Binding the Chaperone SicP: A Minibinder Interface, Residue by Residue

The surface covered by this binder was mostly greasy, with charge at its edges. On the target, the chaperone SicP from Shewanella, strand residues Leu27, Leu29, Ile35, Leu50 and Phe91 offered hydrophobic side chains. Beside them ran a loop from Leu16 to Asn23, and two acidic residues, Glu32 and Glu53, stood nearby. Structures and outcomes alike were computed by a model that scores predicted interfaces; nothing here was measured.

Target, SicP: MESSKLLANLGQSLGLPLHFDTNKQCLLLMDESLIISIRRKETYWLLYCLLGEINTDISSPLWEWYSATNLFLIENQLGGLCYEKKTNTLFYIHSVDTPNTDEFIFNAFETIVDTYDGLLLKIKDTNLITPPINNR
Starting binder, 92 residues: MRRLVEMALRSLREDEDPEARELASTRYMINIVEAIVSYPLRMGILSEDAEDVSADVKEQDNGSLRVTIRFGGEATVFFVIPREEFERARAQ

Modelled complex:
């Protein structure tokens, strides 16, 4: 199934008219706090999930959390954390193979969103990262 | 970033739908718009000089509010605000 149709079908399940923009990307906000960019590739999507900006220079507690969390994510095939120095920003990144059914895509997307939400909850306890949205 | 946030909020304040106009004045919506402007800027997808920033709100059949924010041809952001959250935000 074509990637744009898969995205439109996902959007229908979310109540949103999702489409890729001219940069092959779709930005959305889930659950009022989860900022996700879906970037289209030839046979997969990359989902970039914003965790936040690091408050200070990378410190030992942040590095320890980052490393342990990445080990967990890798072992469970849940993607990984990425730090982008240029923007001092931490992302959660995962991919979804697009030659698949709508059901597979929806389940993969839901798993990514759940993982992302769980990571944000854990980050809140650290006070080492400023989350992107400061709602209740 | 401040200009882009104001352009998006102004578009909502000029909407024909009074709920869109009310939403635009809430701290809830201001915080969301600030966050979703900063992300495309950080990613290099959106420039500070972006033009034709617009936003619209459409009530869905279940009472929730669908929001679309367009940054010209550079980025589009989609999200849904549950009716309950809108009611809570307007009470503040």
């Amino acid at each position: 199934m074509e990637s744009s149709k898969l995205l439109a079908n996902l959007g229908q399940s979310l109540g949103l008219p999702l489409h890729f923009d001219t940069n092959k990307q779709c930005l959305l906000l889930m659950d009022e706090s989860l900022i996700i960019s879906i970037r289209r590739k030839e046979t997969y999507w990359l989902l970039y999930c914003l965790l936040g900006e690091i408050n200070t220079d990378i410190s030992s507690p942040l590095w320890e959390w980052y490393s342990a969390t990445n080990l967990f994510l890798i072992e469970n095939q849940l993607g990984g954390l990425c730090y982008e120095k240029k923007t001092n920003t931490l992302f959660y990144i995962h991919s979804v193979d697009t030659p698949n059914t709508d059901e597979f895509i929806f389940n993969a997307f839901e798993t990514i969103v759940d993982t992302y939400d769980g990571l944000l909850l854990k980050i809140k306890d650290t006070n080492l990262i400023t989350p992107p949205i400061n709602n209740r | 970033m401040r200009r882009l946030v104001e352009m998006a909020l102004r578009s909502l304040r000029e909407d024909e739908d009074p709920e869109a106009r009310e939403l635009a004045s809430t701290r809830y919506m201001i915080n969301i718009v600030e966050a979703i402007v900063s992300y495309p800027l950080r990613m290099g997808i959106l420039s500070e000089d972006a033009e034709d920033v617009s936003a619209d709100v459409k009530e869905q059949d279940n009472g929730s509010l669908r929001v679309t924010i367009r940054f010209g041809g550079e980025a589009t952001v989609f999200f849904v605000i549950p009716r309950e959250e809108f009611e809570r935000a307007r009470a503040q």

In the starting model, binder helix 3 supplied Tyr39, which packed on target Leu27, Ile35, Ser37, Leu50 and Phe91, and Arg42, which formed a salt bridge with target Glu53. Binder strand 3 supplied Phe78, packed against the target's 16–19 loop and Cys26, while its backbone paired with target Leu27 and Leu29. Binder Glu85 sat close to target Glu32, a meeting of like charges. This design was the first incumbent.

The first variant carried A35M and T76Q. Ala35, on helix 3, packed on target Ile133; Thr76, on strand 3, made only marginal contact with target Asp21 and Leu27. The pair was disfavored by the calculation, and the incumbent stayed. The model gave no reliable placement for the variant, so the contacts cannot explain the result, though the extra bulk of both side chains may have been hard to fit.

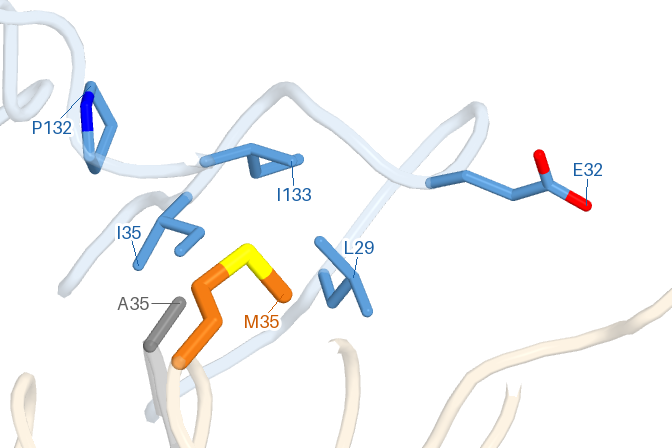
Close-up of A35M, with the old side chain in gray, the new one in orange, and target residues including Leu29, Glu32 and Ile133 in blue. Here and below, any dashes link polar atoms that lie close in one sampled model; the discussion ignores those that don't recur across predictions.

Next came Y39N with I45E. Tyr39 held the broad hydrophobic packing described above and a hydrogen bond to the backbone of target Tyr48; Ile45, in a loop, packed on target Gln25. The calculation disfavored this variant, and the incumbent was kept. Its pose was not trustworthy either, but trading two hydrophobic side chains for a polar and a charged one plausibly suited this surface poorly.

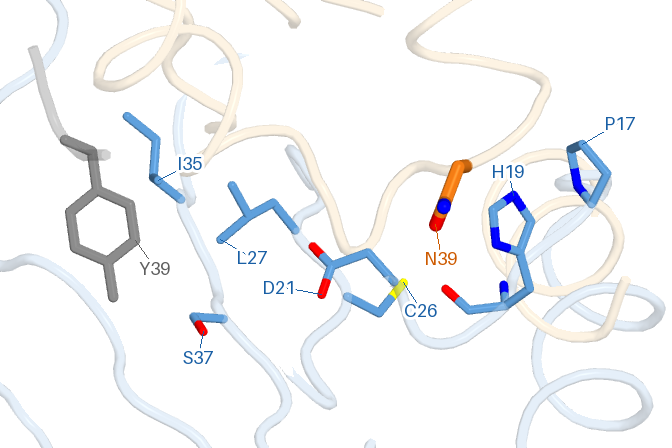
Close-up of Y39N laid onto the earlier design's pose, with target residues including Leu27, Ile35 and Ser37.

The next variant paired T68I with F78Y. Thr68, on strand 2, had no steady contact with the target, while Phe78 packed on target Leu16, Pro17, Leu18, His19 and Cys26. Strongly favored by the calculation, this pair was carried forward as the new incumbent. Ile68 now packed on target Pro17. Tyr78 kept most of the packing and the strand pairing, and its side chain gained a hydrogen bond to the backbone of His19. Binder Gln60 also picked up a hydrogen bond to the backbone of target Gly15, while Tyr39 lost its bond to Tyr48. An aromatic ring with a polar group probably suited this loop, but the two substitutions were not separated.

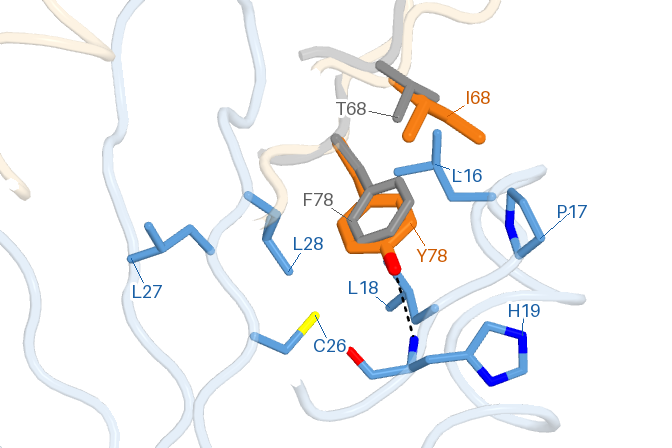
Close-up of F78Y and T68I, with target residues including Leu16, Pro17, Leu18 and His19.

Q60M and R66L were then tried together. Gln60, on strand 1, held that new bond to Gly15, and Arg66, on strand 2, packed on target Leu16 and Pro17. The variant was strongly disfavored by the calculation and was dropped. With no dependable pose, the cause stayed open; methionine could not replace the side-chain hydrogen bond of glutamine, which may have contributed.

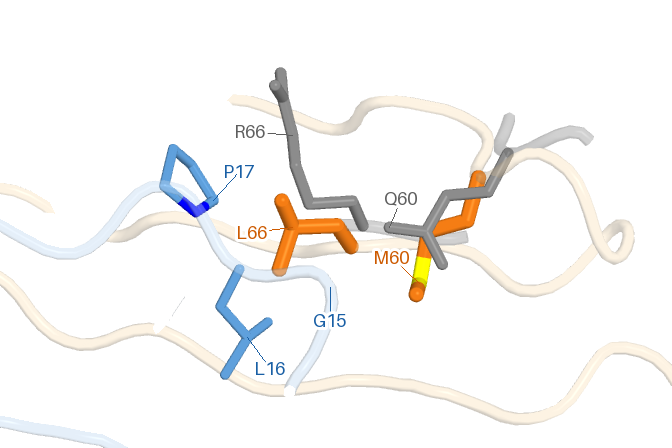
Close-up of R66L and Q60M, with target residues Gly15, Leu16 and Pro17.

A four-part variant followed: Y39M, E74D, Y78D and E85K. Tyr39 packed on target Ile35, Leu50 and Phe91; Glu74 made a backbone hydrogen bond to target Asn23; Tyr78 gripped the 16–19 loop; Glu85 lay against Glu32. Here too the calculation came down strongly against the change, and the incumbent held. The model offered no clear pose. A likely burden was Y78D, which put a charge where an aromatic ring had packed on hydrophobic residues.

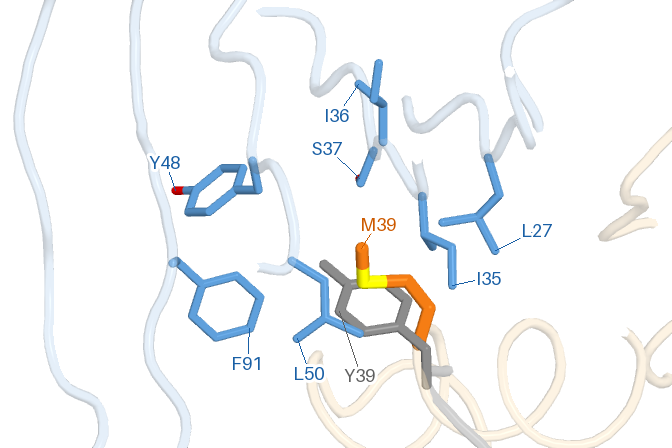
Close-up of Y39M, with target residues including Ile35, Leu50 and Phe91.

Y78D also appeared alongside R42L, E74R and E85P. Arg42 contributed the salt bridge to target Glu53, and the other three positions had the contacts just described. This combination was strongly disfavored by the calculation, leaving the incumbent in place. Its pose was unresolved as well. Leucine has no charge with which to answer Glu53, so that loss may have added to the problem at position 78.

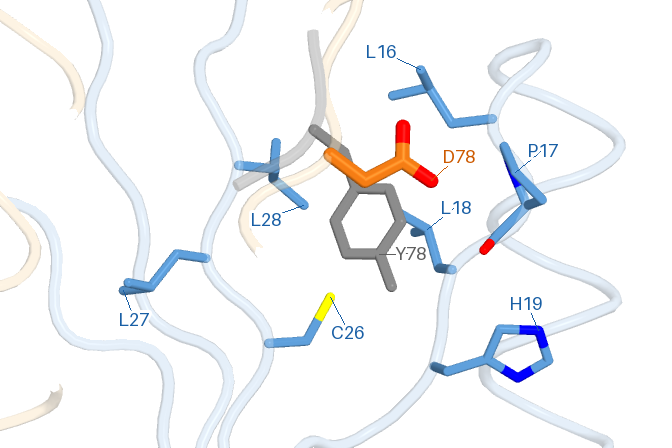
Close-up of Y78D laid onto the earlier design's pose, with target residues including Leu16, Pro17, Leu18 and His19.

The next variant combined E74K, Y78I and E85A, at three positions whose roles were unchanged. The calculation strongly disfavored it, and the incumbent remained. This time the contacts were readable. Lys74 kept the backbone bond to Asn23, but Ile78 packed only on Pro17 and kept only the backbone pairing with Leu27. Ala85 had no steady target contact. Isoleucine is hydrophobic but lacks the ring and hydroxyl of tyrosine, which probably accounts for part of the loss.

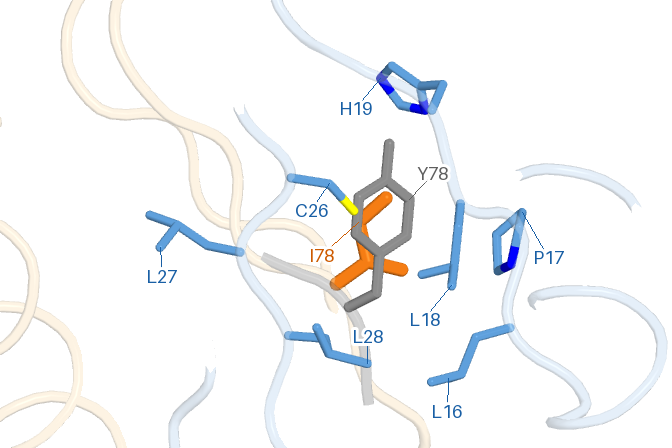
Close-up of Y78I, with target residues including Leu16, Pro17, Leu18 and Cys26.

Then came A35G, I45A, Y78F and F79R. Ala35 packed on target Ile133, Ile45 packed on Gln25 and made a backbone hydrogen bond to Asn23, Tyr78 held the loop, and Phe79 packed on target Leu29. The set was strongly disfavored by the calculation and not adopted. No firm pose emerged to show why; placing a charged arginine where phenylalanine had met a leucine is one reasonable suspect.

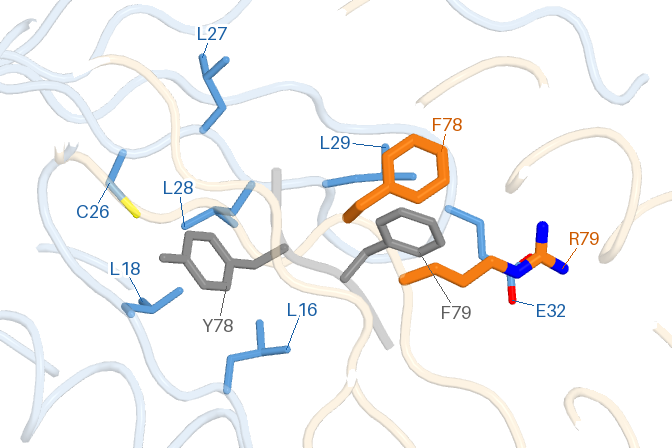
Close-up of Y78F and F79R laid onto the earlier design's pose, with target residues including Leu16, Leu18 and Leu29.

R42K, I45V and G73D were introduced together. Arg42 bridged to target Glu53, Ile45 touched Gln25 and Asn23, and Gly73, in a loop, made backbone hydrogen bonds to target Thr22. The trio was favored by the calculation, and all three substitutions were carried into a new incumbent. Lys42 kept the salt bridge and also packed on target Thr87, while positions 45 and 73 kept their contacts. Retaining the positive charge opposite Glu53 fits the result, though no single substitution can claim it.

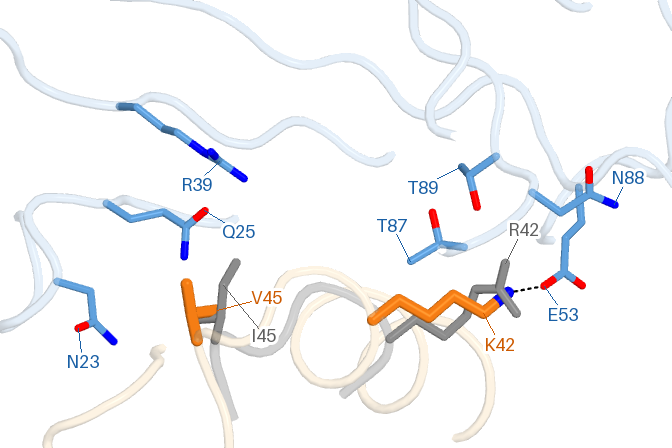
Close-up of R42K and I45V, with target residues including Asn23, Gln25, Glu53 and Thr87.

R66I and V80N came next. Arg66 and Val80 both packed on target Leu16. The variant was disfavored by the calculation, so the incumbent stood. Ile66 moved to Pro17, and Asn80 still touched Leu16 while its side chain bonded to the backbone of target Leu14. Elsewhere, Val45 and Gln60 lost their hydrogen bonds and Ile68 its packing on Pro17. Those losses may have outweighed the new bond.

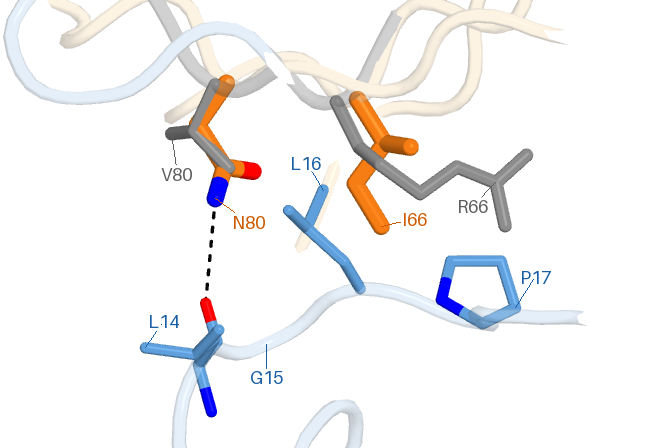
Close-up of V80N and R66I, with target residues Leu14, Gly15, Leu16 and Pro17.

The following variant held N31H, Y78F and F79H. Asn31, on helix 3, only grazed target Asn135; Tyr78 and Phe79 had their usual contacts with the loop and Leu29. It was strongly disfavored by the calculation and set aside. The whole binder shifted. Phe78 packed only on Pro17, and His79 touched Leu29 and Glu32. Phenylalanine lacks the hydroxyl that tyrosine used for its hydrogen bond, a likely but unisolated part of the cost.

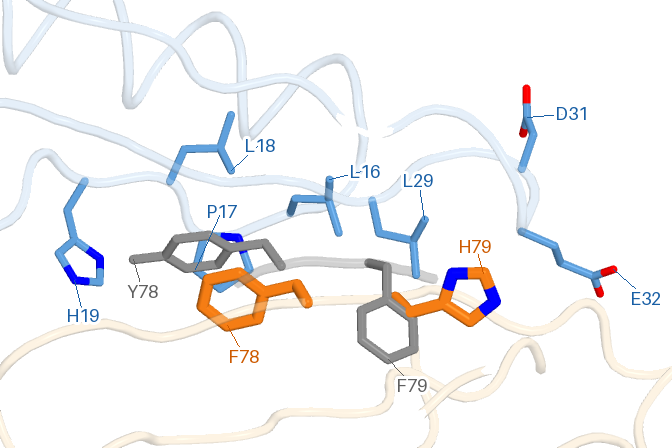
Close-up of Y78F and F79H, with target residues including Pro17, His19, Leu29 and Glu32.

Y39F was tested with E74G and V80A. Tyr39 packed on five target residues, Glu74 made its backbone bond to Asn23, and Val80 packed on Leu16. The calculation disfavored the group, and the incumbent was retained. Phe39 preserved all five packing contacts, so the visible losses lay elsewhere: Gly74 and Ala80 made only faint contact, and Tyr78 lost its bond to His19. The smaller side chain at position 80 probably left Leu16 less well covered.

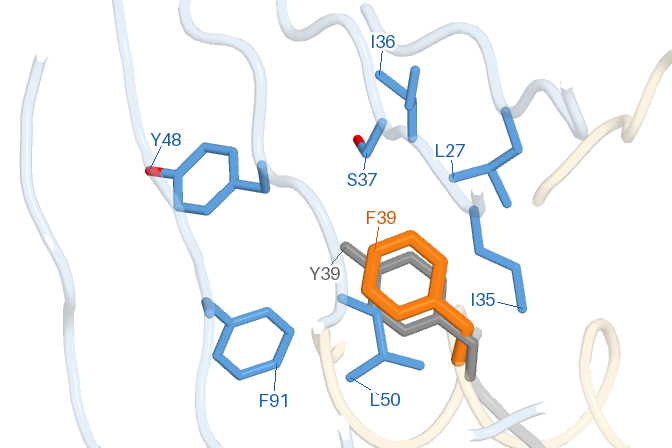
Close-up of Y39F, with target residues including Leu27, Ile35, Leu50 and Phe91.

Y39H and Y78Q changed two large aromatic contacts at once, one on the strands and one on the loop. The variant was strongly disfavored by the calculation, and neither substitution was kept. There was no confident placement to inspect, but both new side chains are more polar, a probable handicap against largely hydrophobic neighbors.

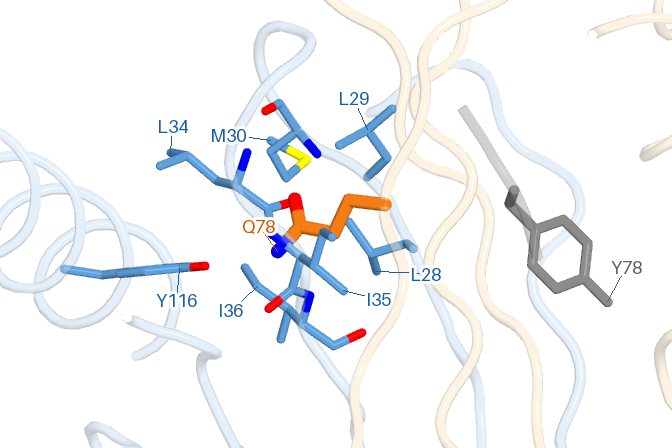
Close-up of Y78Q laid onto the earlier design's pose, with target residues including Leu28, Leu29 and Ile35.

Next were V45I, Q60F, D73G and V77I. Val45 touched Gln25 and bonded through its backbone to Asn23, Gln60 bonded to Gly15, Asp73 bonded to Thr22, and Val77 packed on Leu27. This variant was strongly disfavored by the calculation, and the incumbent was unchanged. Positions 45 and 77 kept their packing, but the Asn23 bond was lost, and Phe60 packed on Gly15 without the hydrogen bond. These modest changes do not fully explain so large a drop.

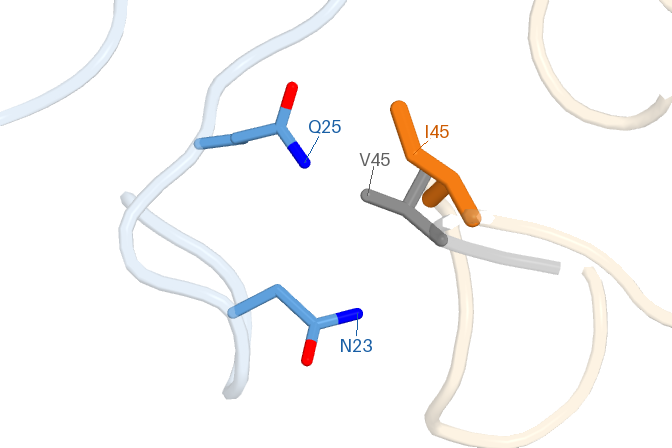
Close-up of V45I, with target residues Asn23 and Gln25.

Another variant joined E16D, P40A, V45I and E85R. Glu16 had no steady target contact, Pro40 packed on target Leu27, Val45 was as before, and Glu85 faced the like charge of Glu32. The group was favored by the calculation, and all four substitutions entered the new incumbent. Arg85 formed a salt bridge with Glu32, while Tyr28 and Asn31 gained hydrogen bonds to target Asn135. Ala40 barely reached Leu27, and some backbone bonding was lost. Replacing repulsion with attraction at Glu32 is the likeliest help.

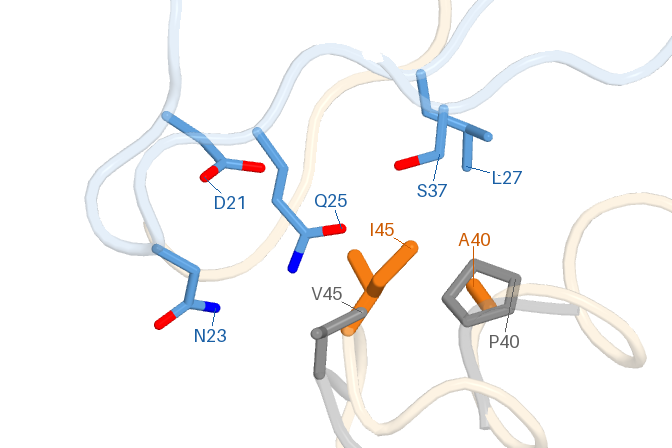
Close-up of V45I and P40A, with target residues including Asn23, Gln25 and Leu27.

Y28S and Y78W were then combined. Tyr28, on helix 3, packed on target Glu32 and Asn135 and hydrogen-bonded to both; Tyr78 held the loop. The calculation strongly disfavored the pair, and the incumbent stayed. Ser28 lost steady contact. Trp78 still packed on Leu16, Pro17 and Leu18, but bonded to the backbone of Pro17 instead of His19 and lost the pairing with Leu27. Serine was probably too small to replace tyrosine's contacts.

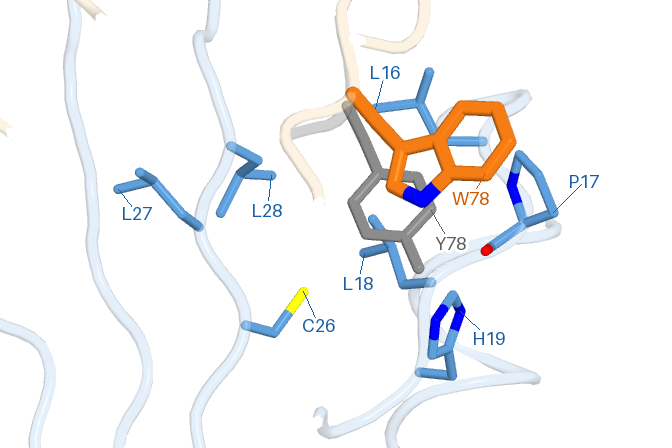
Close-up of Y78W, with target residues including Leu16, Pro17, Leu18 and His19.

M43F, Q60L, D61P and E74Q came as a set. Met43 packed on target Phe91, Gln60 and Glu74 held their hydrogen bonds, and Asp61 had no steady contact. The set was neither favored nor disfavored by the calculation, which rated it about level, so the incumbent was kept. Phe43 packed more widely, on Glu84, Thr87, Thr89 and Phe91, while positions 60 and 74 lost their bonds. The larger aromatic surface may have offset those losses.

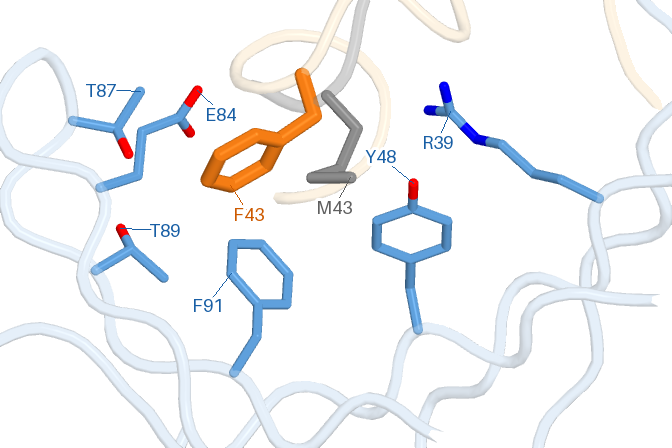
Close-up of M43F, with target residues including Glu84, Thr87, Thr89 and Phe91.

I32V, K42Y, Y78V and V80S were also combined. Ile32 packed on target Leu29, Lys42 bridged to Glu53, Tyr78 held the loop, and Val80 packed on Leu16. The variant was strongly disfavored by the calculation and rejected. Val32 turned to Ile133, Tyr42 bonded to Glu84 instead of Glu53, Val78 kept only Leu16 and Pro17 from the loop packing, and Ser80 made slight contact. Losing both the charge at 42 and the aromatic ring at 78 probably hurt.

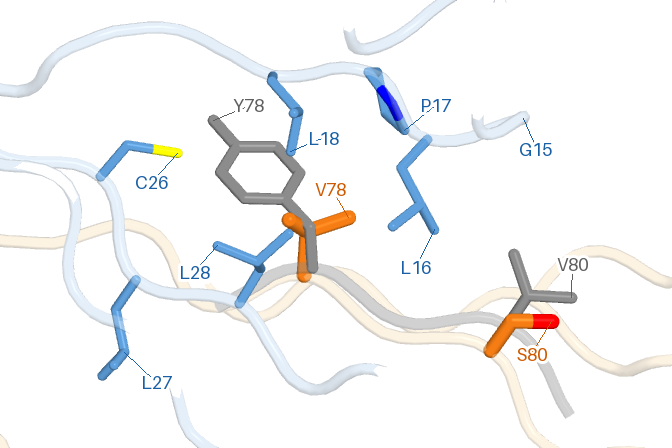
Close-up of Y78V and V80S, with target residues including Leu16, Pro17, Leu18 and Cys26.

The best design overall was therefore the incumbent set by E16D, P40A, V45I and E85R, built on the earlier gains. Relative to the start it carried E16D, P40A, R42K, T68I, G73D, F78Y and E85R, with position 45 back to isoleucine. The calculation strongly favored it over the starting design.

Final binder: MRRLVEMALRSLREDDDPEARELASTRYMINIVEAIVSYALKMGILSEDAEDVSADVKEQDNGSLRVIIRFGDEATVYFVIPRERFERARAQ

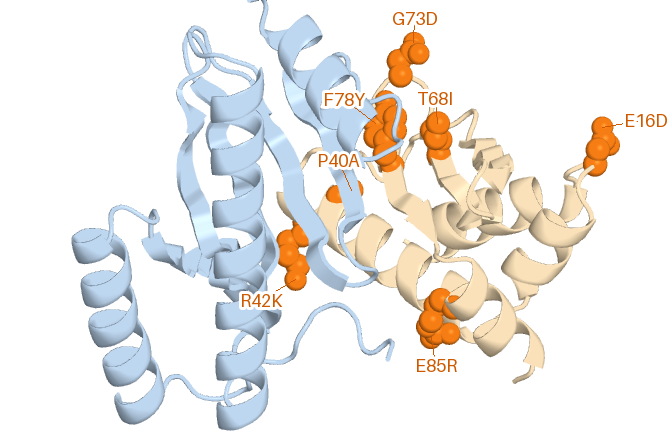
The whole final complex, with the target in pale blue, the binder in pale orange, and the side chains that differ from the start as orange spheres.

What the predictions favor for this target is a binder with two aromatic anchors. Position 78 carries the loop contact, and tyrosine was the best residue found there: aspartate, isoleucine, phenylalanine, tryptophan, glutamine and valine all appeared in strongly disfavored variants, though always with company. Position 39 calls for a large aromatic side chain over Leu27, Ile35, Leu50 and Phe91; phenylalanine kept that packing, so the need for the hydroxyl is unsettled. Position 42 appears to want a positive charge facing Glu53, and position 85 one facing Glu32, although lysine at 85 was tried only in a poor combination. Hydrophobic side chains suit 68, 79 and 80, near Pro17, Leu29 and Leu16. Position 45 accepted either valine or isoleucine, and the hydrogen bonds from 60 and 74 looked replaceable in one level variant. The things to avoid are acidic or small side chains at the aromatic anchors, and negative charge beside Glu32. Because every variant changed several residues, these remain leanings, not isolated effects.